Changing a minibinder's side chains against a Flavobacteriales phage protein

The starting design was a 90-residue minibinder of three helices, the first of which lay along the helices of its target, a phage protein from Flavobacteriales.

Target sequence, possibly a single domain: MARNKIEDLKNHLFAQLERLNDETISEEQMRSEIEKSKAIEGIAKQIIETERVTIDKAALMLKAVNDGFINNNIGCSVSNILGIEQKS

Starting design: NKIRKERILIILYIAKPLSQIKKPSLLEEALSSGSGASALKKMDKIEKKFAKIEKKIDKILEKAKKVDDDDEEELEELEELAEAAVEAVA

Predicted complex (target, then binder):
Amino acid sequence: MARNKIEDLKNHLFAQLERLNDETISEEQMRSEIEKSKAIEGIAKQIIETERVTIDKAALMLKAVNDGFINNNIGCSVSNILGIEQKS
Amino acid sequence: NKIRKERILIILYIAKPLSQIKKPSLLEEALSSGSGASALKKMDKIEKKFAKIEKKIDKILEKAKKVDDDDEEELEELEELAEAAVEAVA
């Protein structure tokens, strides 16, 4: 599921941040870690932006139900948004 | 030290998306643990918390972009700020 990929990505990002904060590594190693981090950051931003849009949709649906604009089947509608199921 | 400034910048570029990742997992917990009204309150609280963290990271990034890579005192302060930002998103 996309959520498991996000948690794995989060763990990789934290591990990379720890390496970048390590002052004991050489300049050569630090340069290598920086280049690796640039690639990871670009990929991470795209994945996170996609997931953020999905979560924002779920929040908007919940607000609409709570405000009385939409009733019934809120669990089904939110599950579709969170599960990233594309049904017409 | 060009590498030192570049390290600080990339740390902040990674910390920013990390502040955004917390939203999805916390929203799932809110949706599974409460009523519709309770879930909305928890989601709003979570969004406000991470929005504050994201704004702090943006401020540090703007400062880091302007600091000379030869100014070791400013770089050291930025490293401390970046480390604090990482702690905030953990």
């Amino acid at each position: 599921m996309a959520r498991n990929k996000i948690e794995d990505l989060k763990n990789h990002l934290f591990a990379q941040l720890e390496r970048l904060n390590d002052e004991t590594i050489s300049e050569e190693q630090m340069r290598s870690e920086i280049e690796k981090s640039k690639a990871i950051e670009g990929i991470a931003k795209q994945i996170i932006e996609t997931e953020r849009v999905t979560i924002d949709k779920a929040a908007l649906m919940l607000k609409a139900v709570n405000d009385g604009f939409i009733n019934n089947n809120i669990g089904c509608s939110v599950s579709n948004i969170l599960g990233i199921e594309q049904k017409s | 030290n060009k590498i030192r400034k570049e390290r600080i910048l990339i740390i902040l570029y990674i910390a920013k998306p990390l502040s955004q990742i917390k939203k999805p997992s916390l929203l799932e917990e809110a949706l599974s643990s409460g009523s519709g009204a309770s879930a909305l309150k928890k989601m709003d609280k979570i969004e406000k918390k991470f929005a504050k963290i994201e704004k702090k990271i943006d401020k540090i990034l703007e400062k880091a972009k302007k600091v000379d890579d030869d100014d070791e005192e400013e770089l050291e302060e930025l490293e401390e700020l970046a480390e604090a930002a990482v702690e905030a998103v953990a």

Binder Ile10, Ile11, Ile14, Leu18 and Ile21 formed a nonpolar ridge against target residues including Leu13, Leu17, Leu20 and Ile48. Farther along, binder Leu27, Leu31, Leu40 and Met43 covered the target around Ile55, Ala59 and Leu62. All structures and binding effects described here, however plausible, were computed rather than measured.

Each mutant was made from and compared with the current lead, initially the starting design. Mutations were always in the binder, and the residues they touched were the target's.

The first mutant changed asparagine 1 to arginine, arginine 7 to asparagine and valine 86 to phenylalanine. Asn1 had no steady partner, Arg7 had hydrogen-bonded to the Leu20 backbone and touched Met30, and Val86 had met Leu17. Predicted affinity fell sharply, and no reliable pose emerged. Losing arginine's reach or crowding position 86 could have been responsible.

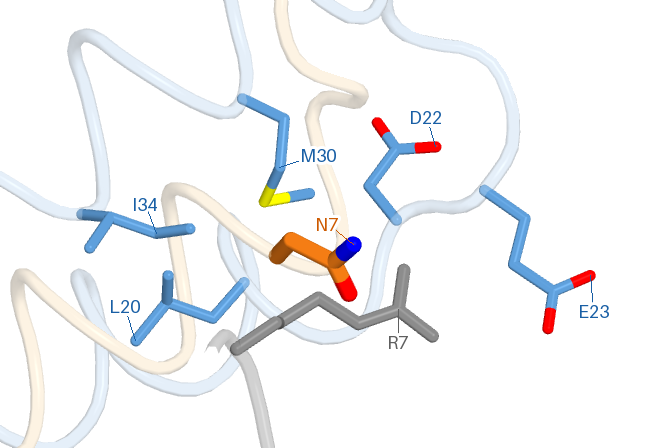
Arginine 7 to asparagine near target Leu20 and Met30, with the old side chain gray, the new one orange and target residues blue. These views use one predicted model apiece and draw its polar contacts as dashes; the description keeps to bonds found in a majority of the models.

Next came glutamate 28 to tyrosine, leucine 31 to phenylalanine, alanine 39 to serine and alanine 90 to methionine. Glu28 had paired with Arg3, Leu31 had touched Leu62, Val78 and Leu82, and the alanines had lain by Leu62 and Phe14. Computed binding was about unchanged, and the lead stayed. Both rings reached Leu62, but the pose shifted and binder Leu40 lost its contacts, perhaps cancelling any gain.

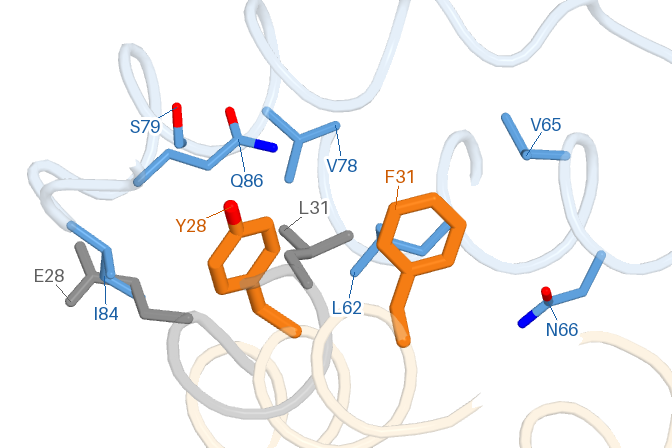
Glutamate 28 to tyrosine and leucine 31 to phenylalanine, near target Leu62 and Val78.

Tyrosine 13 to histidine was paired with proline 24 to serine, at positions resting on Glu41 and Ile55 respectively. This mutant ranked far better and became the current lead. His13 added a hydrogen bond to Glu41, while Ser24 only grazed the target. The new bond may have helped, as may removing a proline, which cannot donate a backbone hydrogen bond, from a helix.

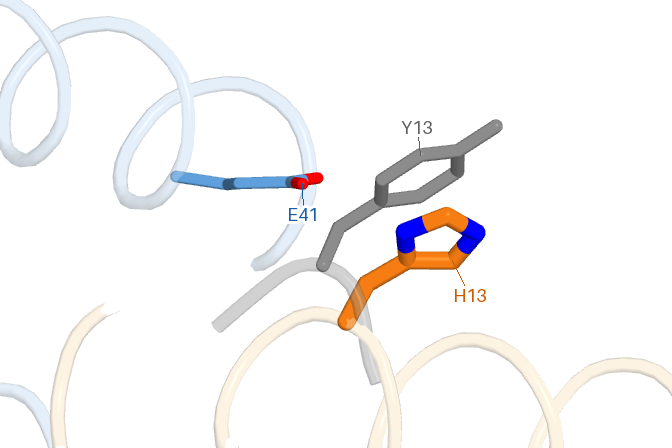
Tyrosine 13 to histidine, beside target Glu41.

The following mutant combined glutamate 6 to methionine, glutamate 28 to isoleucine, serine 32 to arginine and alanine 37 to glutamate. The glutamates had formed salt bridges with Arg31 and Arg3, Ser32 had brushed Leu82, and Ala37's backbone had hydrogen-bonded to Asn66. Predicted binding was much weaker. Met6 and Ile28 still met the target's arginines, but nonpolar contact probably made a poor substitute for charge pairing.

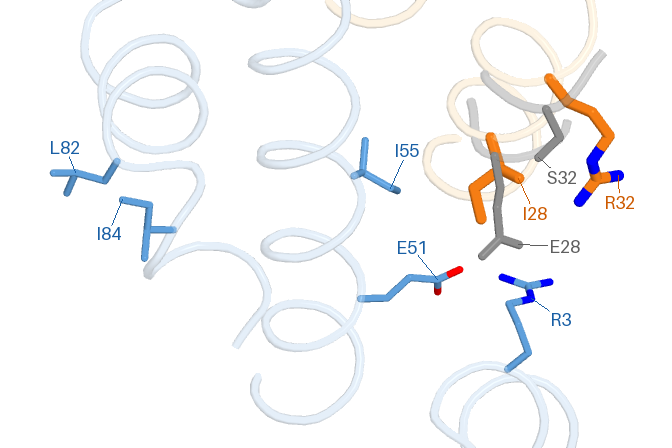
Glutamate 28 to isoleucine and serine 32 to arginine, near target Arg3, Ile55 and Leu82.

Glutamate 6 to threonine came with arginine 7 to glutamine, serine 24 to valine and glycine 36 to alanine. Glu6 had paired with Arg31, Arg7 had hydrogen-bonded to Leu20 and Asn21, and the others had made only glancing contact. Computed binding went down steeply. Val24 and Ala36 gained packing against Ile55 and Leu62, apparently too little to replace the lost salt bridge and hydrogen bonds.

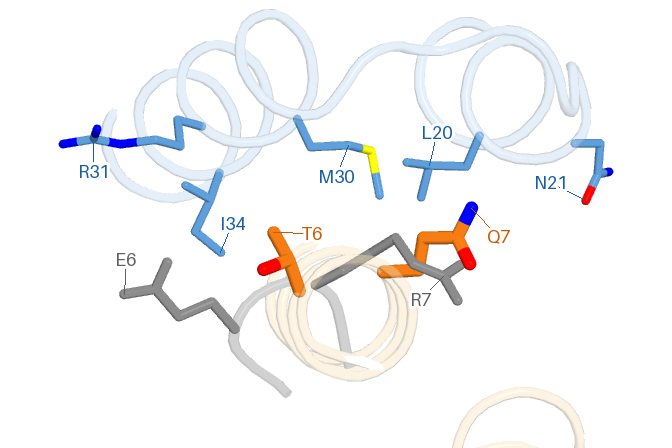
Arginine 7 to glutamine and glutamate 6 to threonine, near target Leu20, Asn21 and Arg31.

Another mutant carried isoleucine 10 to tyrosine, leucine 18 to aspartate, serine 24 to lysine and glutamate 28 to proline. Ile10 had lain against Leu20 and Ile34, Leu18 against Leu13 and Phe14, Ser24 near Glu51, and Glu28 against Arg3. It ranked far worse and could not be placed with confidence. A charge in the nonpolar ridge and a proline within the helix were both plausible causes.

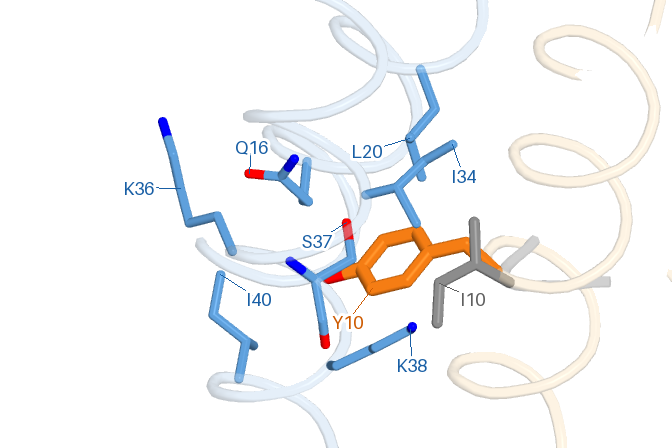
Isoleucine 10 to tyrosine, among target Leu20, Ile34, Ser37 and Lys38.

Glutamate 6 to valine, glutamine 20 to leucine, isoleucine 21 to alanine and serine 32 to glutamine followed. Ile21 had nestled among Ile6, Leu9, Lys10 and Ile48, while Glu6 had met Arg31, Gln20 had touched Ile48 and Ser32 had skimmed Leu82. Predicted affinity was far lower, with no dependable pose. Alanine may have left a hollow where isoleucine had fitted.

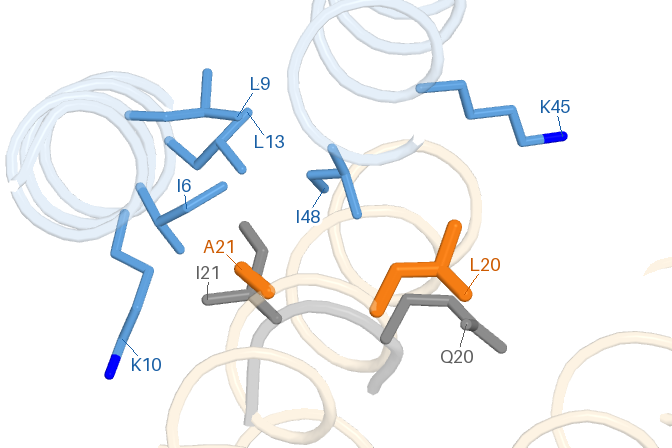
Isoleucine 21 to alanine and glutamine 20 to leucine, near target Ile6, Leu9 and Ile48.

Isoleucine 3 to leucine was joined by lysine 23 to glutamate and serine 32 to threonine. Ile3 had covered Glu27, Met30, Arg31 and Ile34, Lys23 had sat near the like charge of Arg52, and Ser32 had grazed Leu82 and Ile84. Predicted affinity rose, making this the current lead. Leu3 and Thr32 behaved much like their predecessors, but Glu23 formed a salt bridge with Arg52. Turning repulsion into attraction was the likeliest benefit, though it was not tested alone.

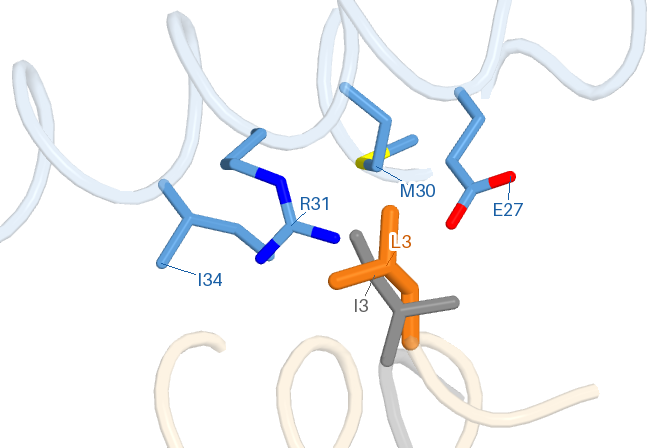
Isoleucine 3 to leucine, against target Glu27, Met30 and Arg31.

Then came glutamate 6 to asparagine, serine 24 to alanine and alanine 37 to leucine. In this lead, Glu6 had touched Ile34 and paired with Lys38, while the other two had scarcely reached the target. Computed binding dropped a long way. Asn6 kept Ile34 without the salt bridge, and Leu37 met Asn66. The missing charge may have mattered, but the contacts hardly explained so large a fall.

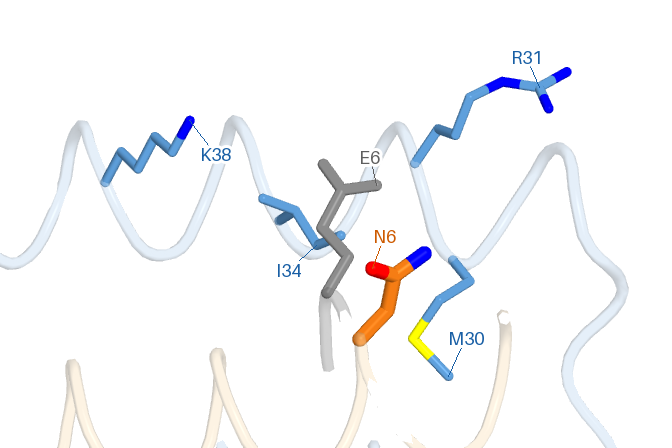
Glutamate 6 to asparagine, near target Ile34 and Lys38.

Isoleucine 14 to methionine, proline 17 to leucine and leucine 18 to phenylalanine altered three residues that had all touched target Leu13. The mutant ranked worse. Met14 spread to Ser37 and Ile40, the new leucine reached Glu41 and Ile48, and Phe18 let go of Leu13. Binder His13 also lost its hydrogen bond, suggesting that three enlargements together had disturbed the fit.

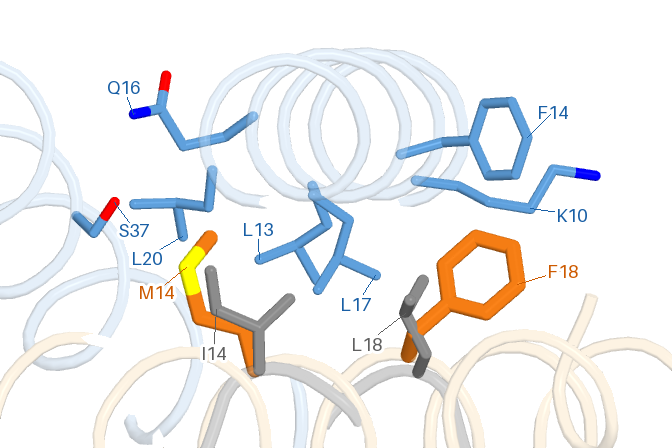
Isoleucine 14 to methionine and leucine 18 to phenylalanine, near target Leu13, Phe14 and Leu17.

Leucine 27 to tryptophan and leucine 31 to tryptophan accompanied glycine 36 to glutamine. Leu27 had rested on Ile55, Leu31 among Ala58, Ala59, Leu62 and Leu82, and Gly36 lightly by Leu62. Predicted binding was weaker. Trp27 added Ala59, while Trp31 left both alanines and reached Ile84 and Gln86, perhaps because its ring was too large for leucine's place.

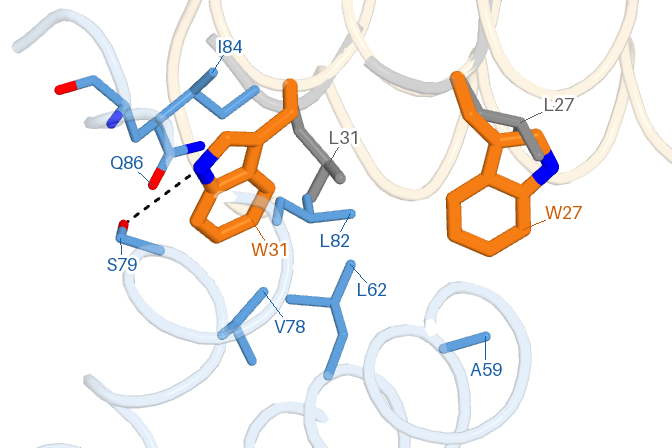
Leucine 31 to tryptophan and leucine 27 to tryptophan, near target Ala59, Leu62 and Leu82.

Isoleucine 10 to alanine was tried with leucine 27 to isoleucine. Ile10 had contacted Leu20, Ile34, Ser37 and Lys38, and Leu27 had contacted Ile55. Predicted affinity held roughly steady, so the lead was retained. Ala10 kept Leu20 and Ile34, and Ile27 kept Ile55, which suggested that position 10 needed little bulk.

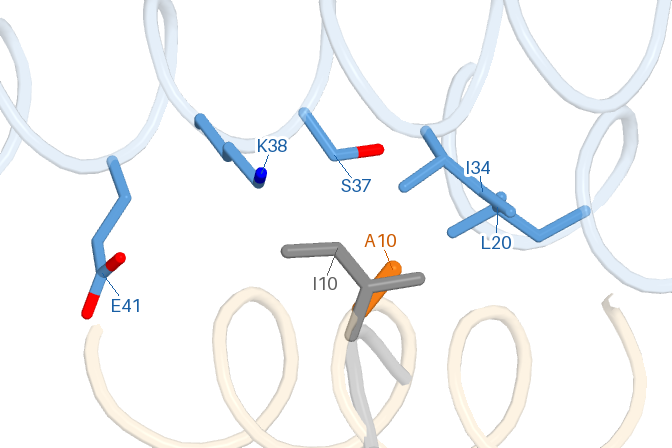
Isoleucine 10 to alanine, beside target Leu20 and Ile34.

Glutamate 6 to isoleucine and leucine 31 to histidine replaced the partner of target Lys38 and a side chain lying between target Ala58 and Leu82. The pair ranked far worse, leaving no trustworthy pose. Removing a salt bridge and putting a polar ring on a nonpolar patch could each have contributed.

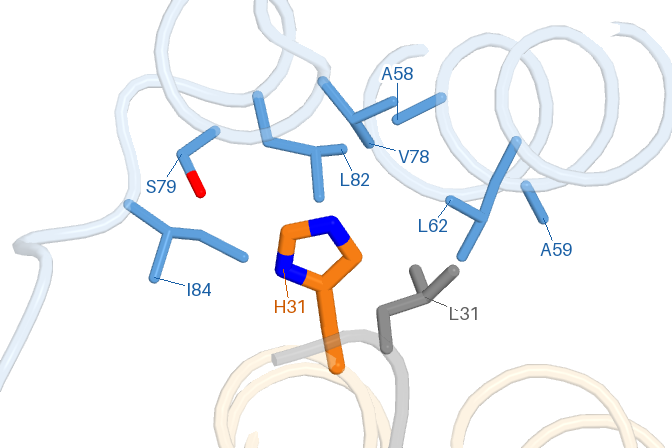
Leucine 31 to histidine, among target Ala58, Ala59, Leu62 and Leu82.

The next set was glutamate 6 to leucine, histidine 13 to arginine, isoleucine 14 to methionine and methionine 43 to arginine. Their target partners had included Lys38, Glu41, Leu13 and Ala59, respectively. Computed binding went down. Arg13 made a salt bridge with Glu41, but the one to Lys38 vanished, and Arg43 brought a charge against nonpolar Ala59. Those costs may have outweighed the new pairing.

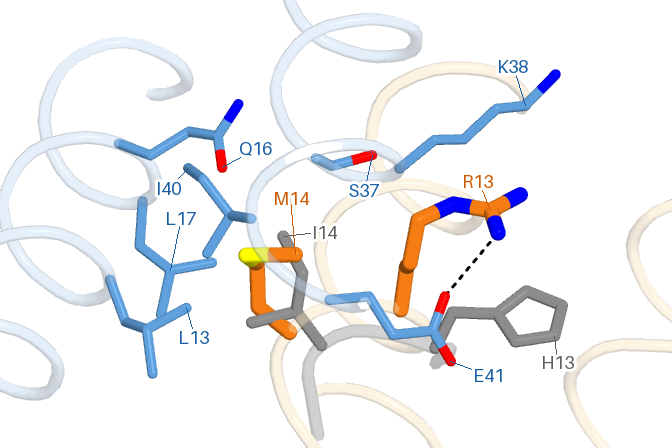
Isoleucine 14 to methionine and histidine 13 to arginine, near target Leu13, Leu17 and Glu41.

Isoleucine 14 to asparagine, leucine 18 to serine and isoleucine 21 to leucine changed the ridge that had covered target Leu9, Leu13, Phe14 and Leu17. Predicted affinity fell heavily, and the binder's placement became uncertain. Short polar side chains probably could not shield this oily surface from water.

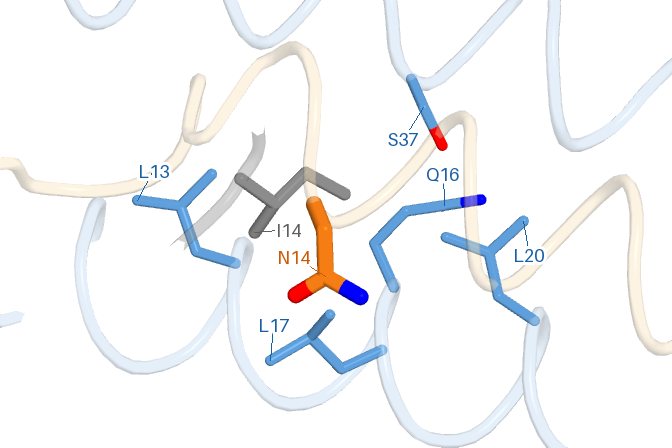
Isoleucine 14 to asparagine, beside target Leu13 and Leu17.

A further mutant combined isoleucine 11 to phenylalanine, isoleucine 21 to aspartate, leucine 40 to phenylalanine and methionine 43 to arginine. Ile11 had touched target Leu17 and Leu20, Ile21 the cluster around Leu9, Leu40 both Leu62 and Lys63, and Met43 Ala59. Predicted binding was far weaker. Phe11 lost Leu20, and Asp21 kept only Ile48 while lying near the like charge of Glu51. An acid in that nonpolar site seemed the strongest suspect.

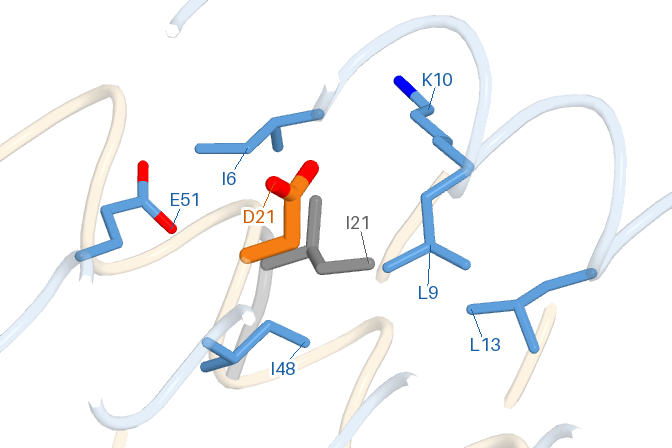
Isoleucine 21 to aspartate, near target Leu9, Ile48 and Glu51.

Isoleucine 10 to alanine and proline 17 to leucine returned, now with glutamate 28 to lysine and valine 67 to alanine. Ile10 had spanned Leu20 and Lys38, Pro17 had touched Leu13, Glu28 had sat near negatively charged Glu51, and Val67 had no steady contact. Computed binding went up, and this mutant became the current lead. Lys28 formed a salt bridge with Glu51, while binder Leu17 fitted among Leu13, Glu41, Ala44 and Ile48. Charge reversal and fuller packing were both credible reasons, the leucine perhaps fitting better without enlarged neighbors.

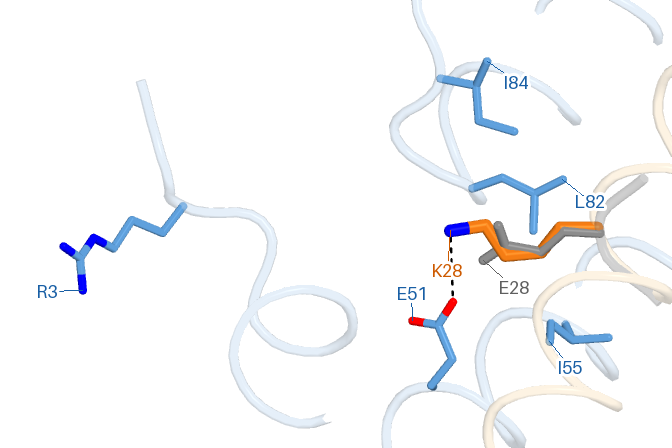
Glutamate 28 to lysine, near target Glu51, Ile55 and Leu82.

Lysine 28 to arginine was combined with leucine 31 to valine, leucine 40 to phenylalanine and glutamate 47 to lysine. Lys28 had paired with Glu51, the leucines had touched Ala58 and Leu62 among others, and Glu47 had paired with Arg52 close to Asp56. The ranking hardly moved, and the lead stood. Arg28 preserved its salt bridge, and both nonpolar replacements stayed in contact. Lys47 gave up an attraction and a repulsion, possibly an even trade.

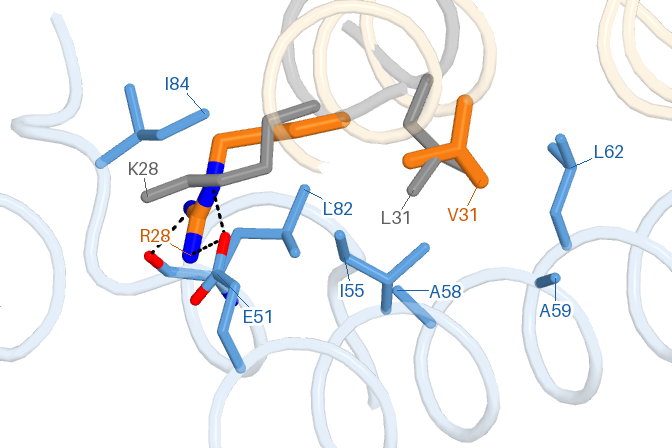
Lysine 28 to arginine and leucine 31 to valine, near target Glu51, Ala58 and Leu82.

Isoleucine 14 to valine came with leucine 27 to phenylalanine, leucine 31 to phenylalanine and glycine 36 to proline. Ile14 had met target Leu13, Gln16 and Leu17, the binder's leucines had covered Ile55 and Ala58, and Gly36 had brushed Leu62 and Asn66. Predicted affinity was lower. Val14 lost Gln16, although Phe31 and Pro36 gained packing. A thinner ridge or proline strain in the second helix might have been the cause.

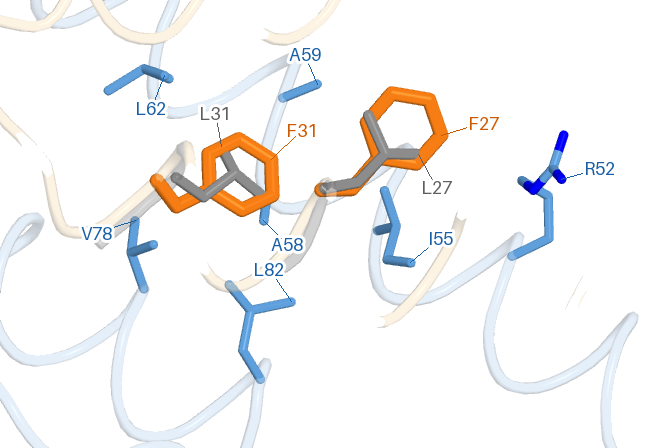
Leucine 31 to phenylalanine and leucine 27 to phenylalanine, near target Ile55, Ala58 and Leu62.

The best design overall carried binder Leu3, Ala10, His13, Leu17, Glu23, Ser24, Lys28, Thr32 and Ala67. It ranked far better than the start, with a confidently predicted interface.

Final design: NKLRKERILAILHIAKLLSQIKESSLLKEALTSGSGASALKKMDKIEKKFAKIEKKIDKILEKAKKADDDDEEELEELEELAEAAVEAVA

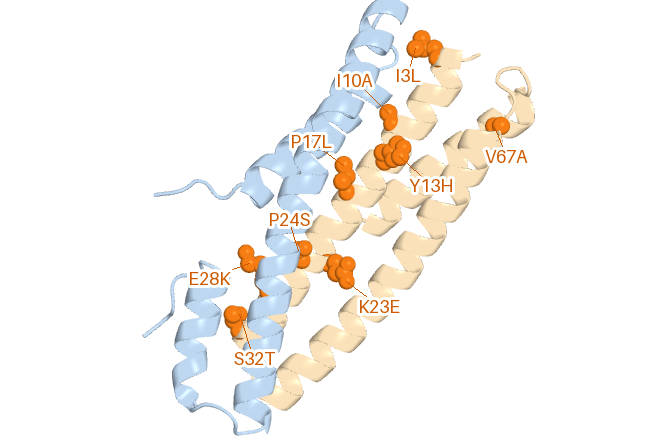
The final complex, with the target pale blue, the binder pale orange and side chains that differ from the start as orange spheres.

The predictions favored a long helix with medium-sized aliphatic side chains at binder positions 11, 14, 17, 18 and 21, covering the target's Leu13, Leu17, Leu20 and Ile48. Binder Leu27, Leu31, Leu40 and Met43 extended that surface, while alanine sufficed at position 10. Around this core, the preferred designs matched polar partners: binder Arg7 with target Leu20 and Asn21, His13 with target Glu41, an acid at 23 with target Arg52, and a base at 28 with target Glu51.

The predictions disfavored polar or charged residues in the ridge, several bulky replacements together, and new prolines within helices. Every mutant that replaced binder Glu6, Arg7, Ile14, Leu18 or Ile21 ranked lower, so the models supported keeping them, although none of those mutations was tested alone.